Designing a minibinder for a sigma-54-dependent Fis family transcriptional regulator

A loop proline lies at the heart of this site on the target, a sigma-54-dependent Fis family transcriptional regulator from a Spirochaetota bacterium. Around it are a loop tyrosine, several acidic residues and a helix with both nonpolar and basic side chains.

The target sequence is: MKDILARILIVDDEDIVLKSCLRVLQKLDYEIDTAYSGQTALDNLEKKKYDIVVTDLMMPGMDGMQLLEEIKKRYPDVIVIIFTGYATVDTTRQALKAGAFDYIPKPFTPDELRNVIDNAVKSLKNKK

The starting binder, 76 residues long, is: MSEEERERALIREFYKLIYEMFLVMEEEKDEEIRREKAKALLKKIEEVIEAPKDPKVKKFMENSFKRWLEHFKRQQ

The predicted pose of the binder on its target:
């Protein structure tokens, strides 16, 4: 039986971002799945429990705000973290007000990604 | 292609180049090949940073690349 610290779903429509996230997080005790769209992410959430979802805001079809709102409605215990890019300050503020835990700036450094995830995992352990 | 679309495409290309550089540094085991790939990517990053007409976009890219480079200097 493997001791995992968290189950994480990473959502971004660009493969290079997903691959980079996997590379940064691979040596840590996480179970990581990826999705390339908001709808695929919701399909995954119906099949498997995740502790943390990290999602891009700007995606075709169901965007990251729509995904955040659906997750908070259906899976309120899931921590949602947002990737934020150039000129997305207002959308990031909206996401935080809507219940996003934190954000990660693009392009992210390995430390920026690791630190935000670590803080979210600590939040899960503290629960109440 | 509108100027806004052009700048969004440049920003997207910039992100991809940074992540590609990260993956080369992490995954390419042969030092000589890694150095040559990193050199080619650096040249492309510098070209993309100079391409925007909007100085705010250029400054964003410069600051982002500087933040990224500082991370790797601390690792080394």

The binder meets the target through its first and third helices. Each mutant is made from the current lead, the best binder so far, and compared with it. All structures and effects on binding here come from calculation, not experiment.

Q: Binder Leu23, in the first helix, rests against target Ile16, Lys19 and Arg23. Binder Arg67, in the third, hydrogen-bonds to the target's Pro107 backbone and pairs with its Glu112. What does L23A+R67K do?

A: It is predicted to diminish binding. Lysine keeps both polar links, but alanine only grazes target Arg23, so lost packing is a likely cost.

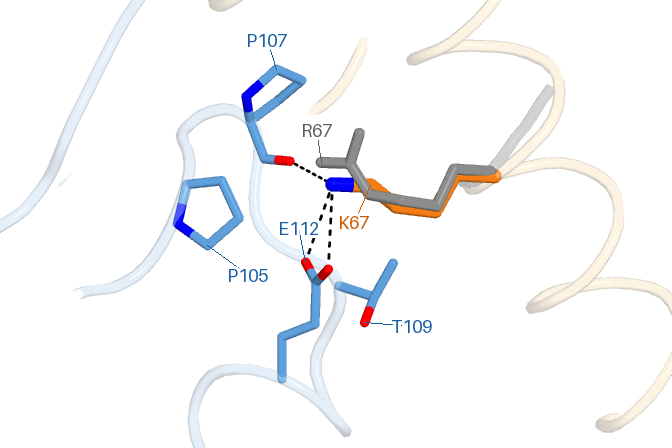
R67K near target Pro107, Thr109 and Glu112, with the old side chain gray, the new one orange and target residues blue. The close-ups each come from a single predicted structure, whose polar contacts are dashed; the text goes by what most predictions agree on, which may be fewer bonds.

Q: Binder Glu26 and Arg74, in the first and third helices, form salt bridges with target Arg23 and Asp111, respectively. How does E26Y+R74K fare?

A: The calculation disfavors it. Tyrosine still touches target Arg23 but offers no opposite charge, and lysine finds no stable partner. Losing both bridges probably matters.

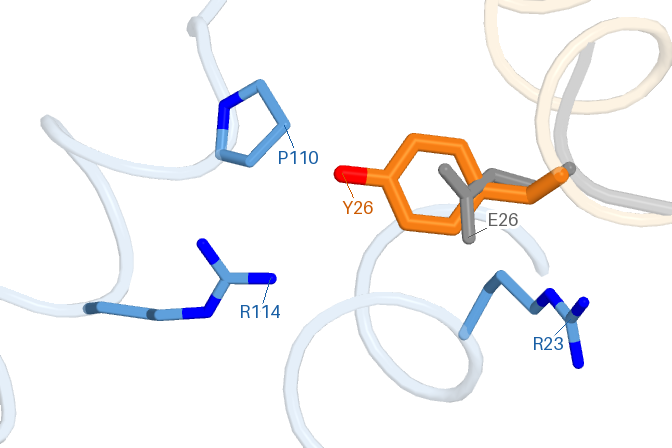
E26Y beside target Arg23, Pro110 and Arg114.

Q: Binder Leu23 and Glu27, a turn apart, both lean on target Arg23. What about L23Y+E27N?

A: This pair is predicted to be damaging. Tyrosine misses the leucine's other partners, target Ile16 and Lys19, and asparagine makes no lasting contact. Thinner coverage of the target helix may outweigh gains elsewhere.

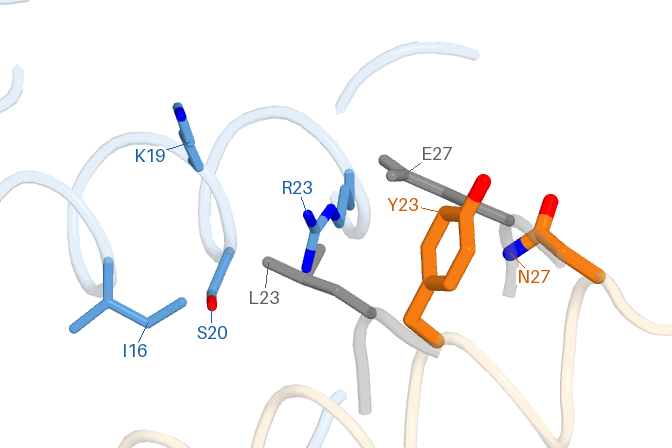
L23Y+E27N with target Ile16, Lys19, Ser20 and Arg23.

Q: Binder Phe22 sits among target Ser20, Arg23, Val24 and Pro110, while binder Arg67 holds target Pro107 and Glu112. What follows from F22Y+R67Q?

A: Binding is predicted to diminish greatly. Tyrosine keeps the same neighbors, but neutral glutamine loses both polar links, and binder Arg74's bridge to target Asp111 also disappears. A weakened polar network is plausible, though the added hydroxyl may contribute.

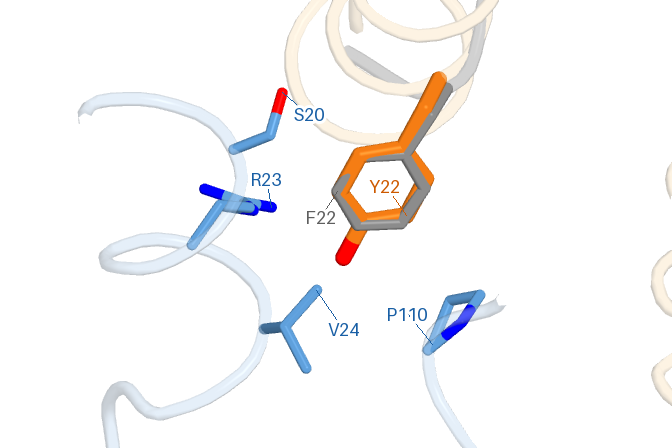
F22Y among target Ser20, Arg23, Val24 and Pro110.

Q: Binder Leu23 covers target Ile16, Lys19 and Arg23, and binder Glu26 forms a salt bridge with that same arginine. How does L23F+E26K fare?

A: It is disfavored by the calculation. Phenylalanine touches target Ser20 and Arg23 but gives up Ile16 and Lys19, lysine has no lasting partner, and binder Phe22 slips off target Ser20 and Arg23. Placing a positive charge beside the target arginine probably adds to the cost of the disturbed packing.

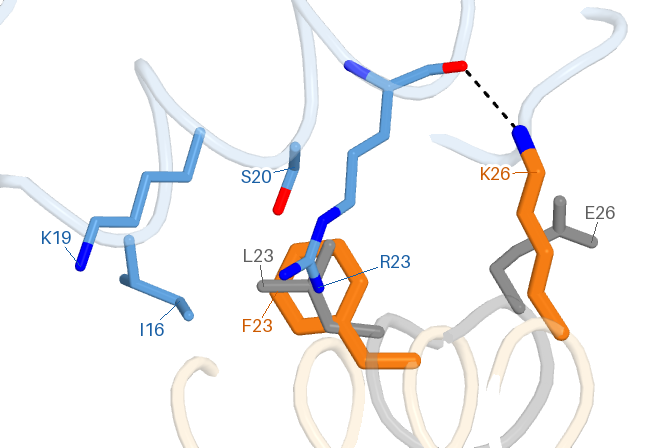
L23F+E26K with target Ile16, Lys19, Ser20 and Arg23.

Q: L23T+R67V replaces the binder's leucine on the target helix and its arginine at target Pro107 and Glu112. What happens?

A: The mutant is strongly disfavored by the calculation, which cannot place it reliably on the target. Both replacements are short and branch near the backbone, which may cost reach and helix stability.

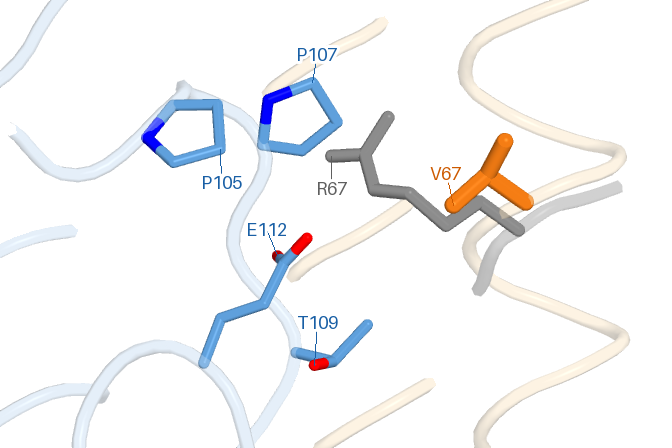
R67V near target Pro105, Pro107, Thr109 and Glu112.

Q: Binder Phe60, in the third helix, lies against target Tyr86, and binder Arg67 pairs with target Glu112. How does F60W+R67Q compare?

A: It is predicted to diminish binding. Tryptophan additionally reaches target Pro107, but glutamine has no steady partner, and binder His71 and Arg74 let go of target Asp111. These polar losses seem to outweigh the extra packing.

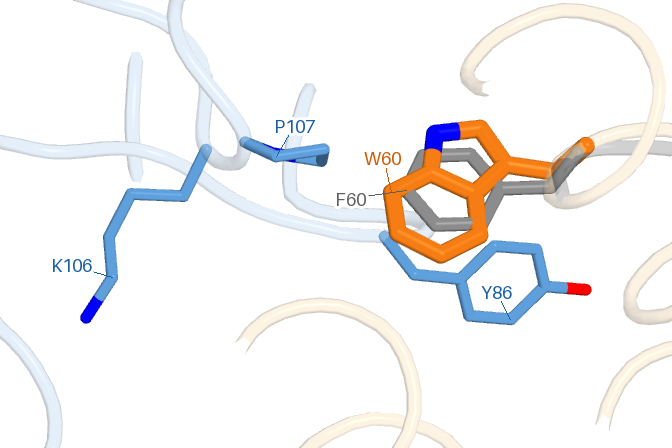
F60W near target Tyr86, Lys106 and Pro107.

Q: Binder Ile18, in the first helix, touches target Pro107, and binder Leu23 covers the target helix. What does I18R+L23R do?

A: It is predicted to be severely damaging, and no dependable bound arrangement emerges. Positive charges probably suit these packing sites poorly, especially near target Lys19 and Arg23.

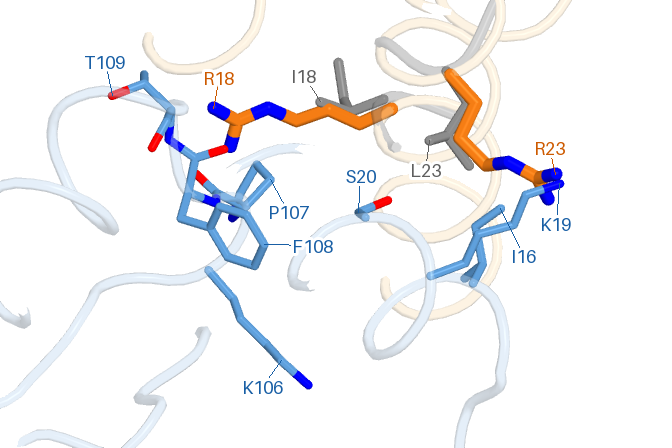
I18R+L23R laid onto the earlier design's pose, near target Ile16, Lys19, Lys106 and Pro107.

Q: Binder Ile18 and Glu27 contact target Pro107 and Arg23, respectively. What about I18Y+E27R?

A: The calculation disfavors it. Both contacts persist, and tyrosine adds a hydrogen bond to the target's Phe108 backbone, but binder His71 loses its bond to target Asp111. That loss, or repulsion between the arginines, could be responsible.

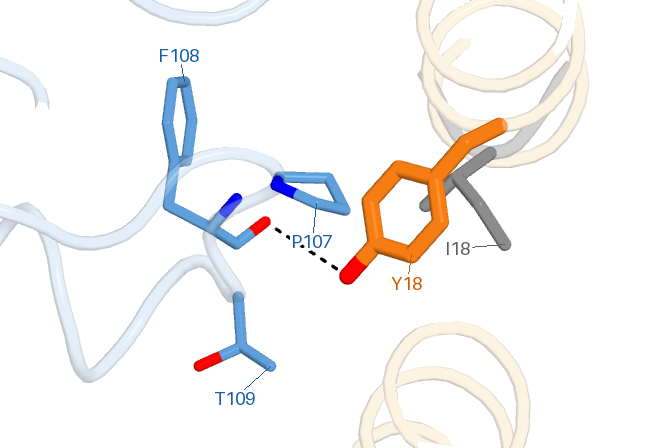
I18Y beside target Pro107, Phe108 and Thr109.

Q: Binder Glu27 leans on target Arg23, while Asp54, in a binder loop, just brushes target Tyr86. Does E27M+D54V matter?

A: It is predicted to be tolerated, with no clear change, so the starting design remains the current lead. Both replacements keep the old contacts, suggesting that neither charge is essential.

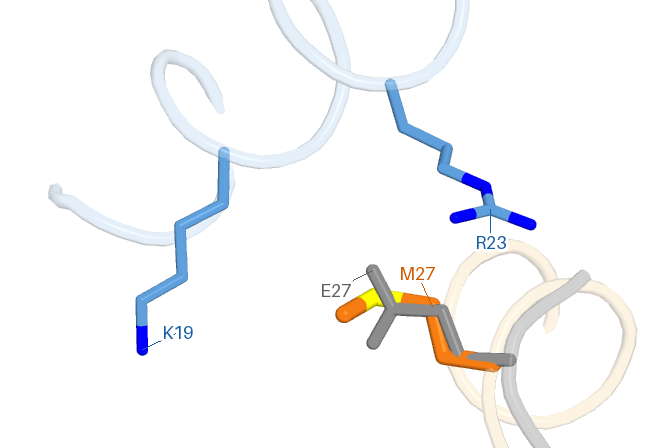
E27M near target Lys19 and Arg23.

Q: Binder Tyr19 spans target Ile16, Val17, Ser20, Pro107 and Phe108, bonding to the last one's backbone. Binder Trp68 grazes target Phe108 and Thr109. What does Y19F+W68K do?

A: The calculation strongly disfavors it. Lysine engages the target's proline loop and Glu112, yet phenylalanine retains only target Ser20 and Phe108, and binder Phe22 loses target Ser20, Arg23 and Val24. The binder's first helix appears less well seated, though neither mutation can be blamed alone.

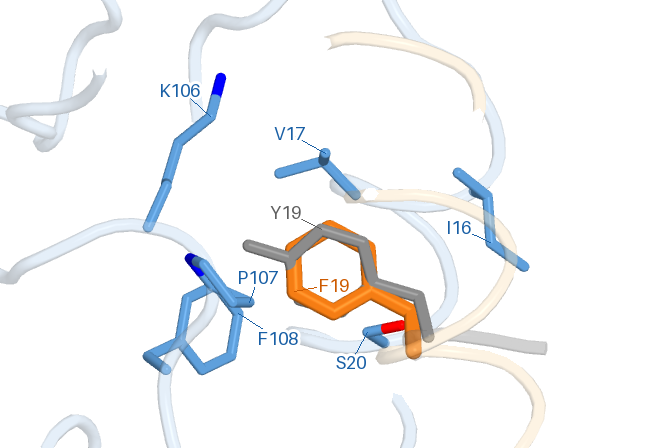
Y19F among target Ile16, Val17, Ser20, Pro107 and Phe108.

Q: Binder Lys16, in the first helix, lightly touches target Glu14 and Ile16, and binder Glu27 meets target Arg23. How does K16R+E27S fare?

A: Predicted binding is essentially unchanged, and the mutations are not kept. Both new side chains only skim the same partners, as might be expected at the interface rim.

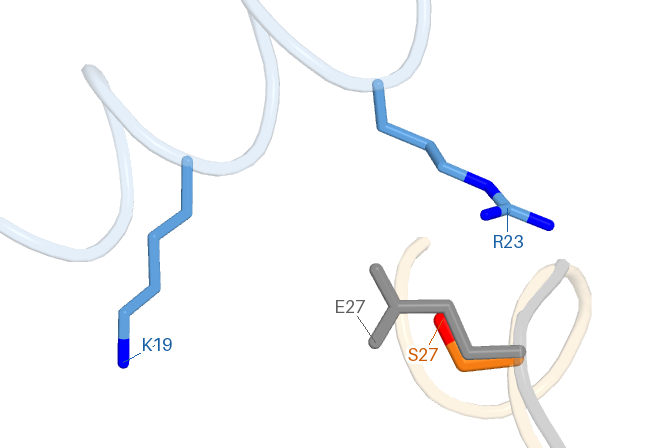
E27S beside target Lys19 and Arg23.

Q: Binder Tyr19 bridges the target's helix and proline loop, and binder Val57, in the third helix, touches target Tyr86. What about Y19V+V57T?

A: Binding is predicted to diminish sharply, with no trustworthy placement of the binder. Valine is probably too short to replace the ring, and threonine adds polarity to a nonpolar contact.

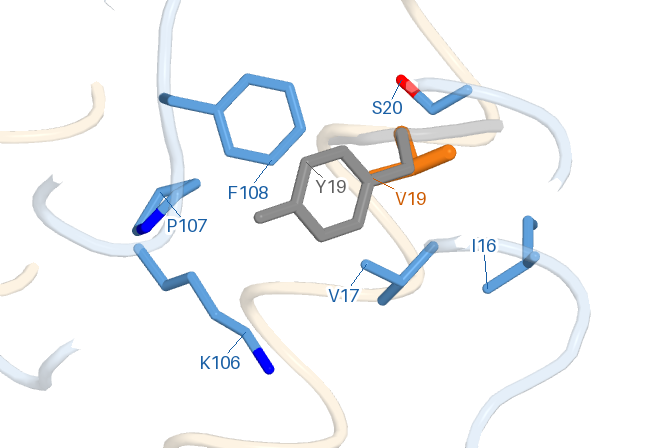
Y19V with target Val17, Ser20, Pro107 and Phe108.

Q: Binder Phe60 contacts target Tyr86. Binder His71 lies on target Thr109, Pro110 and Asp111, hydrogen-bonding to the aspartate. What follows from F60Y+H71W?

A: It is predicted to boost binding and becomes the current lead. Tyrosine adds a hydrogen bond to the target's Lys106 backbone, and tryptophan preserves histidine's contacts. Binder Trp68 now bonds to the target's Pro107 backbone and presses on its Phe108 and Pro110. Together the mutations seem to seat the third helix more closely.

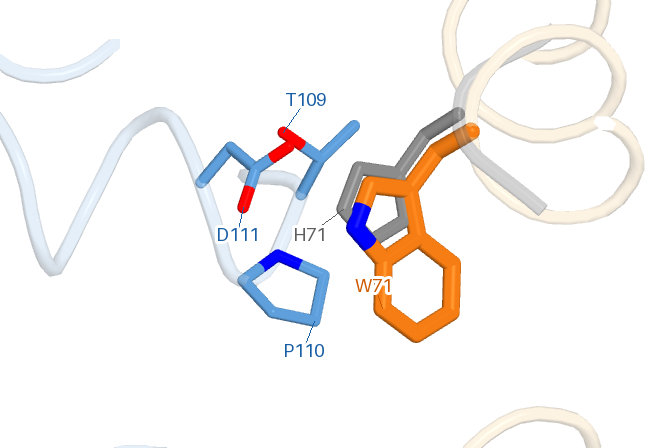
H71W against target Thr109, Pro110 and Asp111.

Q: Binder Tyr15, in the first helix, bonds to the target's Tyr86 backbone and touches its Lys106 and Pro107. Binder Phe22 sits between the target helix and target Pro110. How does Y15S+F22W compare?

A: The pair is predicted to be tolerated but no better, and is not kept. Serine retains only target Pro107, while tryptophan keeps all of phenylalanine's partners. The larger ring might offset the smaller side chain, or both changes might be neutral.

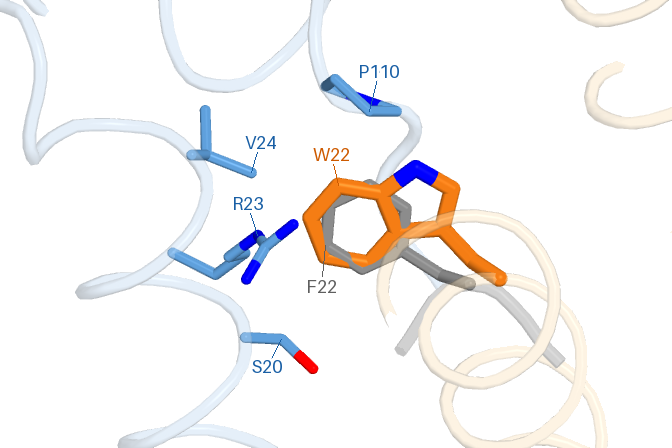
F22W among target Ser20, Arg23, Val24 and Pro110.

Q: Binder Tyr19 still bonds to the target's Phe108 backbone, and binder Lys56, in the third helix, hardly reaches target Tyr86. What does Y19F+K56D do?

A: The calculation favors it, and both mutations join the current lead. Phenylalanine gives up the hydrogen bond but nestles against target Val17, Ser20, Lys106, Pro107 and Phe108. Binder Tyr15 gains target Val17 and switches its hydrogen bond to target Lys106, while the aspartate stays peripheral. Repacking may explain the gain, though the charge reversal could contribute. The contrast with Y19F+W68K suggests that the accompanying residues matter greatly.

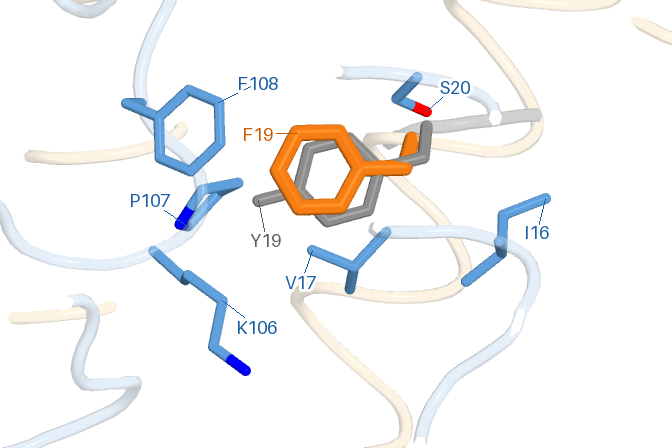
Y19F near target Val17, Ser20, Lys106, Pro107 and Phe108.

Q: Binder Phe14, in the first helix, touches target Pro107, and binder Phe22 contacts target Ser20, Arg23, Val24 and Pro110. What about F14L+F22Y?

A: This mutant is predicted to be damaging. Leucine makes no stable contact, tyrosine loses target Ser20, and binder Trp68 releases target Pro107. A looser enclosure of that proline is a likely cause.

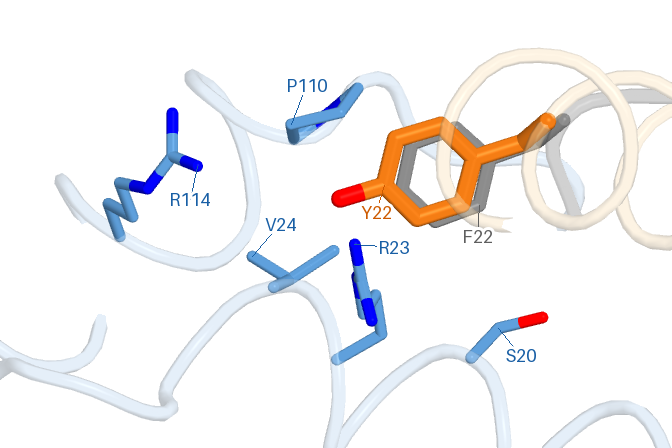
F22Y beside target Ser20, Arg23, Val24 and Pro110.

Q: Binder Tyr15 touches target Val17, Gly85, Lys106 and Pro107, bonding to the lysine. Binder Trp68 covers target Pro107 through Pro110. How does Y15F+W68H fare?

A: It is disfavored by the calculation. Phenylalanine loses the hydrogen bond along with target Val17 and Gly85. Histidine keeps the bond to the target's Pro107 backbone but falls short of its Pro110. Both smaller side chains may share the cost.

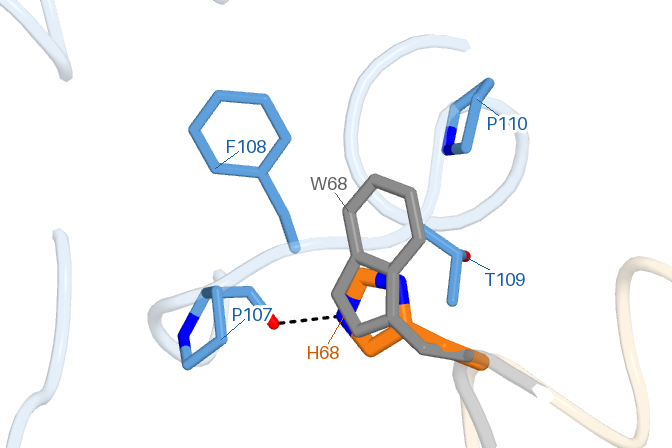
W68H with target Pro107, Phe108, Thr109 and Pro110.

Q: Binder Phe22 and Trp68 both reach target Pro110, one lying against the target's helix and the other along its proline loop. What follows from F22Y+W68H?

A: Binding is predicted to diminish greatly. Tyrosine keeps only target Pro110, which histidine again misses. Every mutant containing F22Y fares worse, hinting that a hydroxyl suits this partly nonpolar patch poorly, although it is never tested alone.

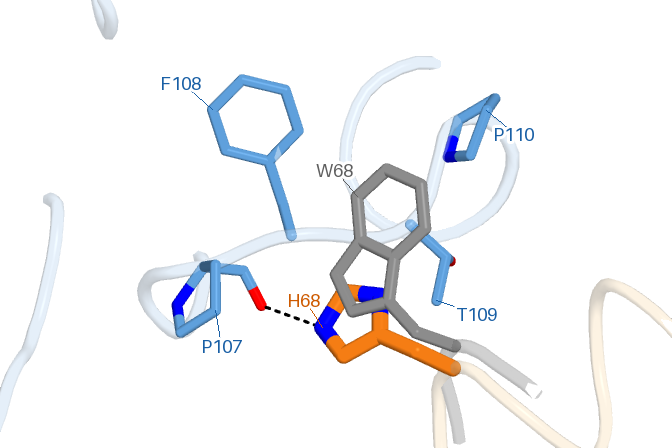
W68H alongside target Pro107 through Pro110.

The best design carries Y19F+K56D+F60Y+H71W and is strongly favored over the start by the calculation, with a confidently modelled interface. Its sequence is: MSEEERERALIREFYKLIFEMFLVMEEEKDEEIRREKAKALLKKIEEVIEAPKDPDVKKYMENSFKRWLEWFKRQQ

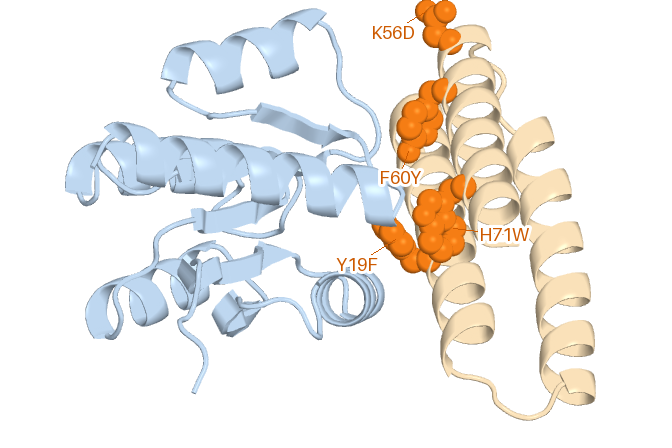
The whole final complex, with the target pale blue, the binder pale orange and side chains that differ from the start as orange spheres.

What does this target want? The predictions favor a largely aromatic enclosure of its Pro107 loop, built from binder Phe14, Tyr15, Ile18, Phe19 and Trp68. Binder Phe19, Phe22 and Leu23 extend that nonpolar surface across the target helix. Binder Tyr60 and Trp71 are favored as a pair, one bonding to the target backbone and the other covering target Thr109 and Pro110.

Around this core, the predictions favor complementary charges: binder Glu26 facing target Arg23, and binder Arg67 and Arg74 facing target Glu112 and Asp111. Binder positions 16, 27 and 54 appear more forgiving. Since all mutations come in pairs, individual blame is uncertain, but the calculations argue against replacing binder Leu23 or Arg67, putting arginine at binder position 18 or tyrosine at 22, and shrinking the binder's rings at 14, 19 or 68.